The target was a helix-turn-helix domain-containing protein from Bacillaceae.

Target sequence: MTKFVFANVDELREFMDKEVITTSEAIEIIGCSRQNLKQLVDHKTLNPIKSTNRDRLFLRKDIEGYKKKR

Starting nanobody, numbered sequentially along the chain: QVQLQESGGGLVQSGGSLRLSCAASRNISGMILLGWYRQAPGNQRELVASIILRTFYLYVDSVKGRFTISRDIAENTVYLQMNSLNPEDTAVYYCKGEEEIRGRIYTYWGKGTQVTVSS

The two are predicted to dock like this:
Amino acid sequence: MTKFVFANVDELREFMDKEVITTSEAIEIIGCSRQNLKQLVDHKTLNPIKSTNRDRLFLRKDIEGYKKKR
Amino acid sequence: QVQLQESGGGLVQSGGSLRLSCAASRNISGMILLGWYRQAPGNQRELVASIILRTFYLYVDSVKGRFTISRDIAENTVYLQMNSLNPEDTAVYYCKGEEEIRGRIYTYWGKGTQVTVSS
Repeated sequence: MTKFVFANVDELREFMDKEVITTSEAIEIIGCSRQNLKQLVDHKTLNPIKSTNRDRLFLRKDIEGYKKKR
Repeated sequence: QVQLQESGGGLVQSGGSLRLSCAASRNISGMILLGWYRQAPGNQRELVASIILRTFYLYVDSVKGRFTISRDIAENTVYLQMNSLNPEDTAVYYCKGEEEIRGRIYTYWGKGTQVTVSS
């Protein structure tokens, strides 16, 4: 399990602003449809760090890692 | 409903160490926040350390390098290792857990455990 450690709230905010992305950014990076991304999540190929009824949040590194392996 | 129970508090000399434990009544693997907070007399309860979204570890400046939060999923327990303690760390320490169920956030607090650091 990946562990990220922060010395303070400002460091955490900066990391999240740069490295945590929404579904819209994820599909743009991968070059896939929203439905295709949903299938990747449903099959556990990609694991969001947070999901709501309206969106999902991903680590940028996970999305870019999937794109490279595709 | 999750019940949290702290233990491991006590009296310790300045420079000493304590390890706090927080036992949860059920599985903590799904908690979106697990944390330790503390409250000294006359002050508001303040964050000490937390694990957010299972992967982000956050510490306040005053405890950086001295305290370590961790968890043991198999034991349903959250820990706070406290090293190099000083009198300003004297407080009641509270365990906090949060989970999201069907879009609602549920927050749980323990009763607290007293930590007293003598000079």

All structures and all effects on binding described here were computed predictions, not measurements.

The first candidate made I52G+L58M in the binder's CDR2. The starting design, which served as the reference, had no reliable pose, so neither old residue had known contacts. The candidate ranked worse and was dropped. Its pose was also uncertain, leaving no contacts to explain the result.

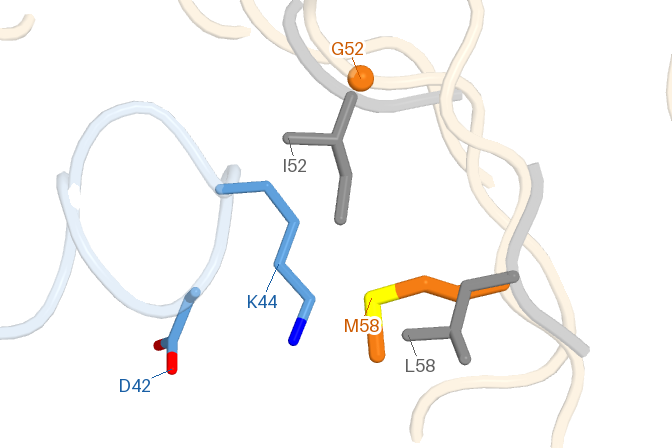
I52G+L58M near target D42 and K44, with old side chains in gray, new ones in orange and target residues in blue. The close-ups each come from a single predicted structure, whose polar contacts are dashed; a bond that most other predictions lack is treated as absent in the text.

Next came R54I+Y57Q, which removed a positive charge and an aromatic ring from CDR2, again with no contacts to go on. It ranked worse than the start. No dependable pose emerged, and the cause stayed unclear.

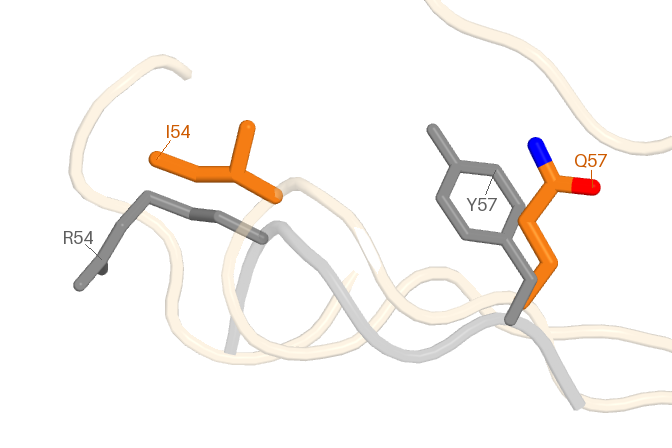
R54I+Y57Q, with no target residue near enough to be drawn.

E100D+G103D shortened one acidic side chain in CDR3 and added another, at positions with no established partners. This candidate ranked better and became the reference. A confident pose appeared, in which D100 formed a salt bridge with target K50, while D103 lay against target N53 and hydrogen-bonded to its side chain and backbone. Short carboxylates plausibly suited this basic, polar patch, though the credit could not be divided.

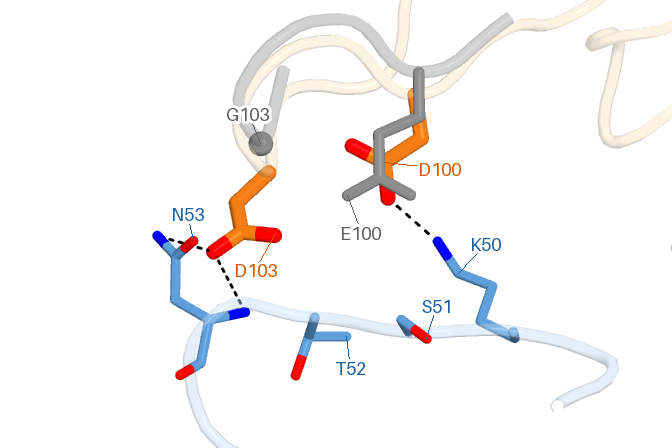
E100D+G103D with target K50, S51, T52 and N53.

R54K+F56L returned to CDR2. R54 had hydrogen-bonded to the backbone of target I49, and F56 had sat among the target's hydrophobic F4, F6, L12, F15, M16, I49 and L59. The pair ranked far worse, and the pose became unreliable. Lysine may have been unable to reproduce arginine's hydrogen bond, but this comparison could not separate that from the loss of the ring.

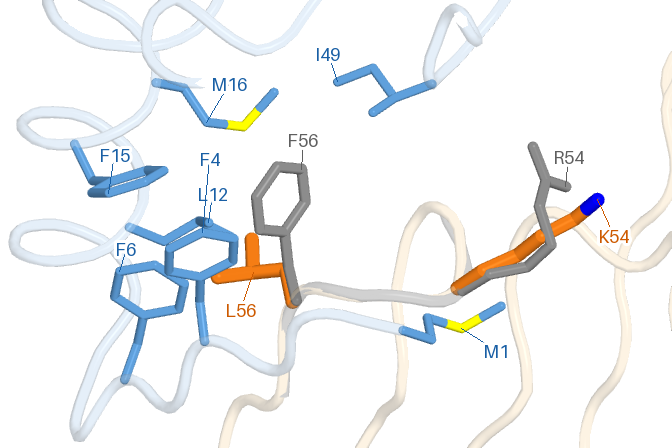
R54K+F56L overlaid on the reference pose, with target M1, F4, F6, L12, F15, M16 and I49.

In Y57F+L58K, the outgoing tyrosine had rested on target K3 and V5 and paired its backbone with target F4 and F6, as neighboring β-strands do. The leucine had touched target F6, N8 and V9. The candidate ranked far worse, with no credible pose. Phenylalanine could make the same backbone bonds, so a charge on a largely nonpolar surface was the likelier problem.

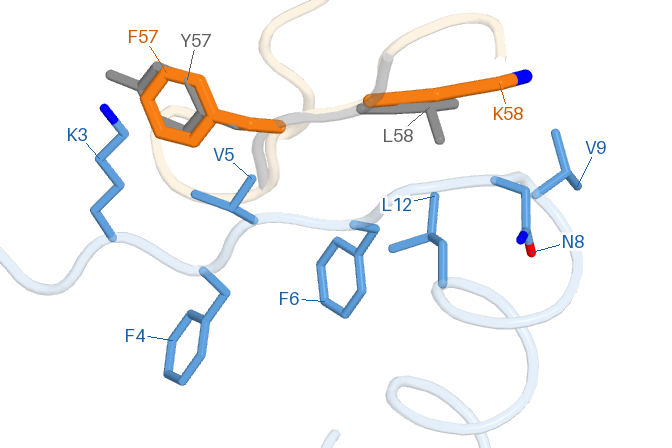
Y57F+L58K overlaid on the reference pose, with target K3, F4, V5, F6, N8, V9 and L12.

L34M+T55Q changed a CDR1 residue with no lasting target contact and a CDR2 residue that hydrogen-bonded to the backbone of target T2 and F4. It ranked better, and both substitutions were kept. Q55 preserved those bonds and also reached target M1, while M34 stayed off the interface. Glutamine's extra length may have helped, though an indirect effect of M34 was possible.

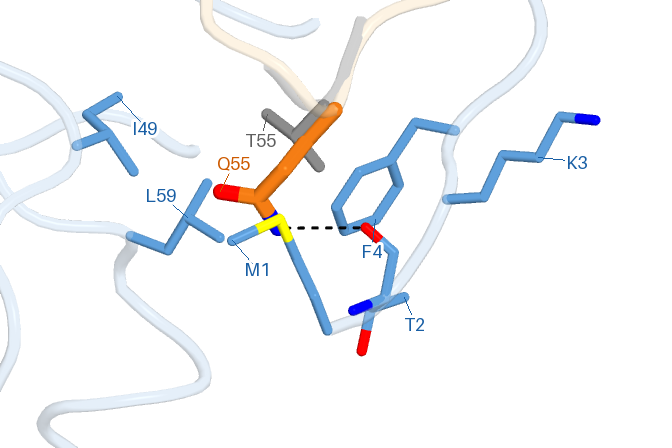
T55Q with target M1, T2, K3, F4, I49 and L59.

The next candidate was Y59N+R102H. Binder Y59 had lain against target V5 and paired its backbone with target F6, whereas R102 in CDR3 only grazed target N53. Ranking better, it took over as the reference. N59 kept the backbone bond but lost the V5 contact, and H102 had no persistent partner. Elsewhere, D103 gained target T52 and F56 lost target L12. These shifts did not clearly explain the improvement.

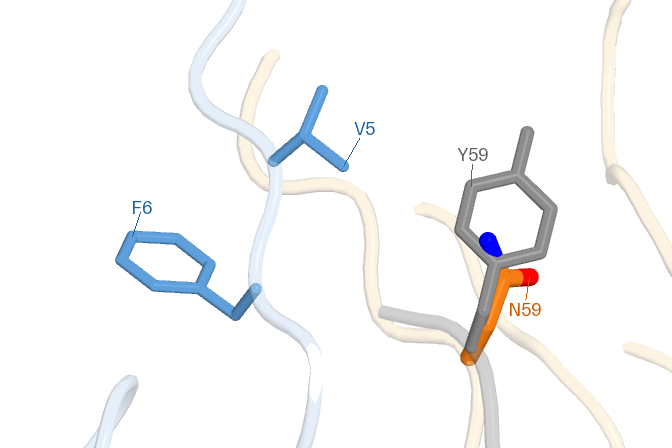
Y59N with target V5 and F6.

F56L+N59Y tried leucine at 56 again and restored the tyrosine. F56 had been touching target F4, F6, F15, M16, I49 and L59, and N59 had offered only its backbone bond to target F6. The result ranked better and was carried forward. L56 contacted target F4, F6, L12, F15 and I49, and Y59 recovered target V5. Binder L53 also gained target I49, and framework K64 met target A7, suggesting a closer fit along the strand. Leucine was evidently acceptable at 56, which cast suspicion on R54K in the earlier pairing, although the background had since changed.

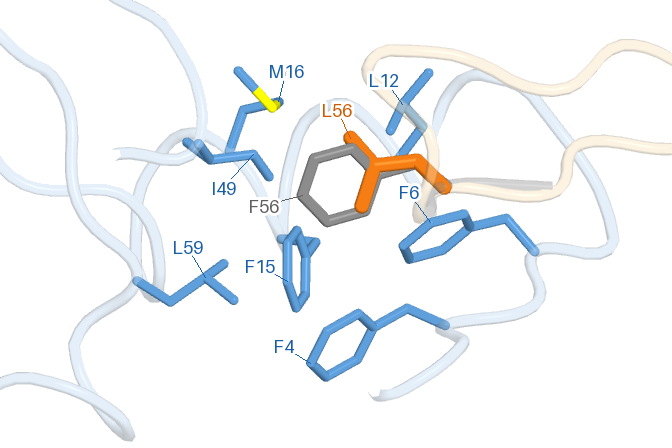
F56L with target F4, F6, L12, F15, M16, I49 and L59.

L53E+D103K replaced a leucine that leaned on target I49 and K50, along with the aspartate that touched target T52 and hydrogen-bonded to target N53. It ranked far worse and had no trustworthy pose. Glutamate probably suited the nonpolar I49 poorly, and lysine could not accept hydrogen bonds as aspartate had. Either might have been enough.

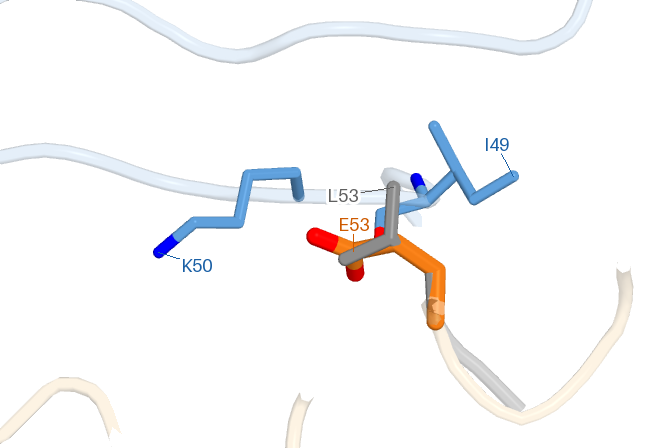
L53E overlaid on the reference pose, with target I49 and K50.

L33D+L53G altered a CDR1 residue without regular target contacts and removed the side chain resting on target I49 and K50. This ranked far worse, although a pose survived. D33 formed a salt bridge with target K50 while D100 lost its own, and G53 only brushed I49 and K50. Binder I52 picked up target K50, R54 gained target M1 and switched to backbone pairing with I49, and L56 lost target L12. The new bridge seemed merely to replace the old one, at a cost in hydrophobic packing.

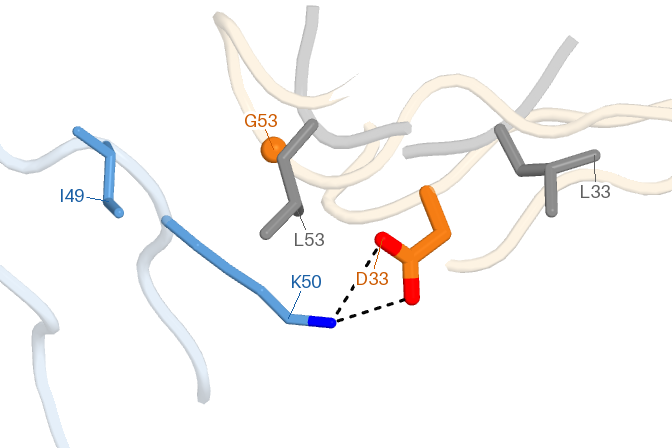
L33D+L53G with target I49 and K50.

Before I52V+D100T, binder I52 had made only marginal contact with target L12, and D100 had held the salt bridge to target K50. The candidate ranked far worse. V52 settled against L12, but T100 found no stable partner. R54 bonded to the backbone of target P48, L56 traded target I49 for M16, and the contacts with target A7 and T52 disappeared. Losing the charge pair was the likeliest cause.

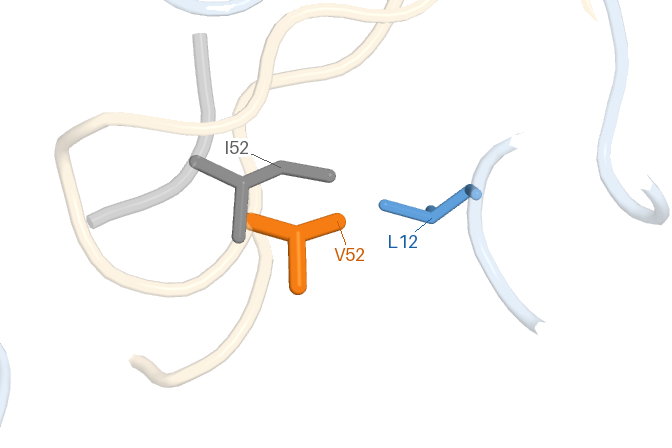
I52V with target L12.

L53M+L58K exchanged both the leucine on target I49 and K50 and the leucine on target F6, N8 and V9. It too ranked far worse, and no pose could be assigned with confidence. This second setback with K58 strengthened the case against a charge there, while leaving the milder L53M hard to judge.

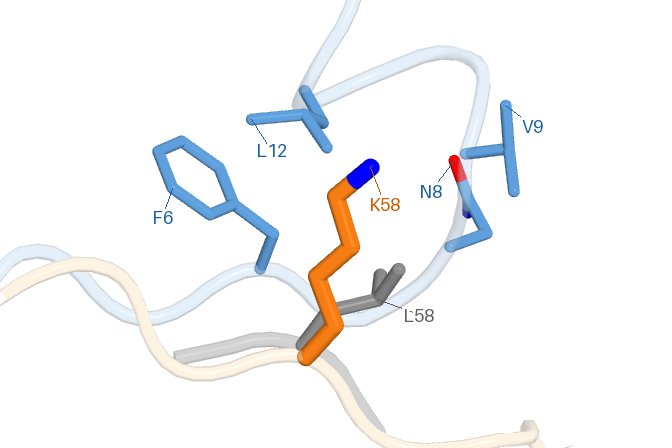
L58K overlaid on the reference pose, with target F6, N8, V9 and L12.

Q55I+L56M addressed the middle of CDR2. Q55 had touched target M1 and bonded to the backbone of T2 and F4, while L56 had nestled among target F4, F6, L12, F15 and I49. The pair ranked far worse. I55 kept the backbone pairing and touched target F4 and L59, but lost M1 and the T2 bond. M56 gained target M16 and gave up F4 and I49, and other binder residues lost target V9, I49 and T52. Isoleucine lacked the polar group shared by threonine and glutamine, which may have mattered alongside the altered fit at 56.

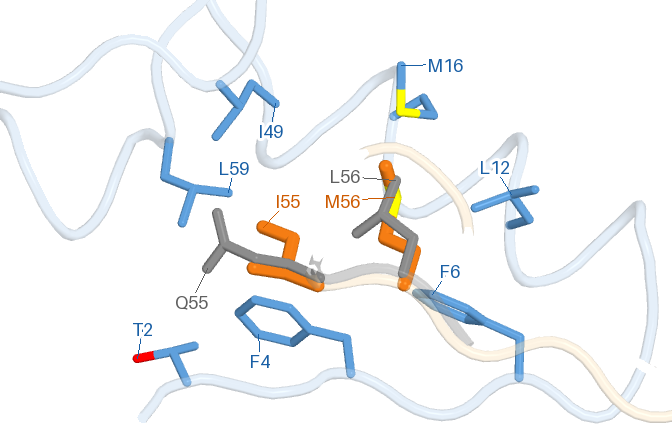
Q55I+L56M with target T2, F4, F6, L12, M16, I49 and L59.

I32F+L56Q enlarged a CDR1 residue that skimmed target K50 and changed the leucine in the target's hydrophobic cluster. It ranked far worse, without a convincing pose. Burying a polar amide there would probably be costly, though the bulkier F32 could have contributed.

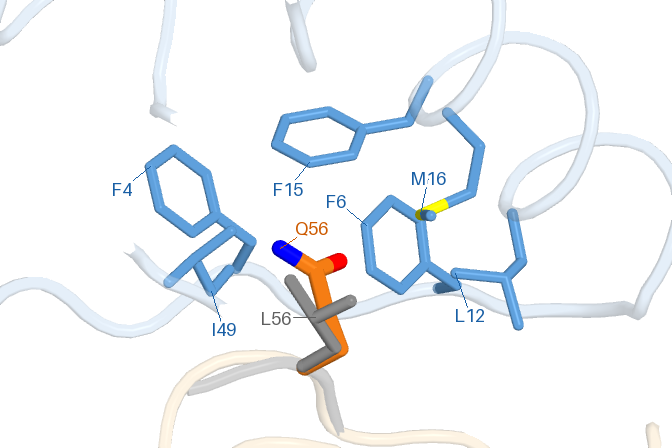
L56Q overlaid on the reference pose, with target F4, F6, L12, F15, M16 and I49.

L56Q+D103S paired that same substitution in the cluster with a change to the aspartate on target T52 and N53. The candidate ranked far worse, and its placement was uncertain. The shared Q56 was a natural suspect, but neutral, shorter serine may also have failed to hold N53.

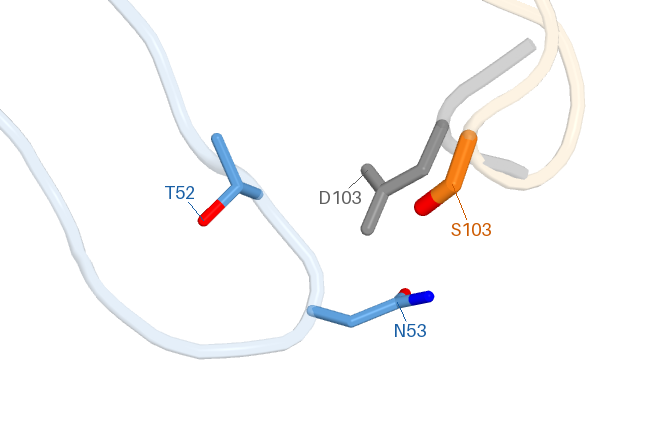
D103S overlaid on the reference pose, with target T52 and N53.

L56I+L58N replaced the leucine in the cluster and the one on target F6, N8 and V9. It ranked far worse, again with no settled pose. Isoleucine's branching near the backbone may have fitted poorly, or asparagine may have been too polar for F6 and V9.

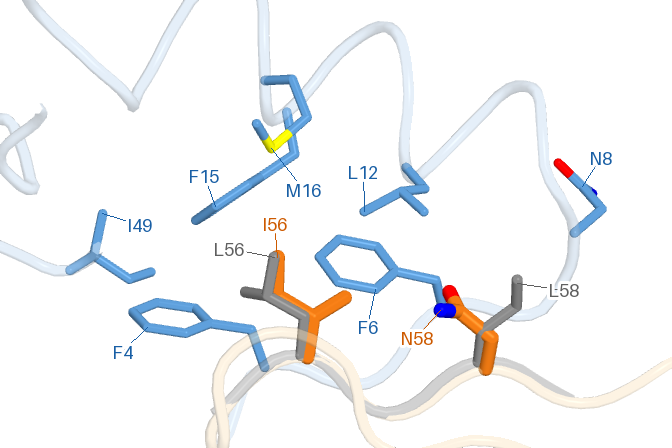
L56I+L58N overlaid on the reference pose, with target F4, F6, N8, L12, F15, M16 and I49.

The best design was therefore the reference established by F56L+N59Y. It differed from the start by L34M+T55Q+F56L+E100D+R102H+G103D, ranked far better, and had a confident predicted interface.

Final sequence: QVQLQESGGGLVQSGGSLRLSCAASRNISGMILMGWYRQAPGNQRELVASIILRQLYLYVDSVKGRFTISRDIAENTVYLQMNSLNPEDTAVYYCKGEEDIHDRIYTYWGKGTQVTVSS

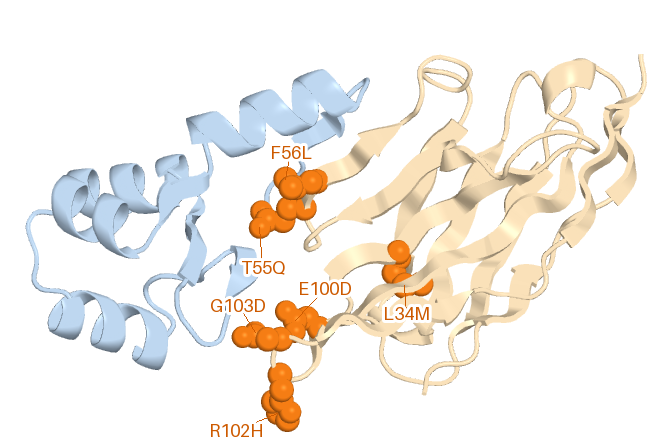
The final complex, with the target in pale blue, the binder in pale orange and side chains that differ from the start as orange spheres.

The predictions favored a binder whose CDR2 paired as a strand with target F4 and F6, through the backbone of binder positions 55, 57 and 59. Along that strand they favored glutamine at 55 for target M1 and T2, tyrosine at 57 for K3 and V5, and leucine at 58 for F6 and V9. Position 56 suited leucine or phenylalanine in the target's hydrophobic cluster, while 59 tolerated tyrosine or asparagine. On the target's I49 to N53 segment, they favored binder L53 for packing, R54 for a hydrogen bond to the I49 backbone, D100 opposite K50 and D103 against N53.

The choices to avoid were polar or charged side chains at 56 and 58, isoleucine at 55, glycine or glutamate at 53, lysine at 54, and loss of either CDR3 aspartate. Even methionine and isoleucine at 56 appeared only in poorly ranked candidates. Because every substitution was tested in a pair, each of these preferences remained an inference about predicted binding.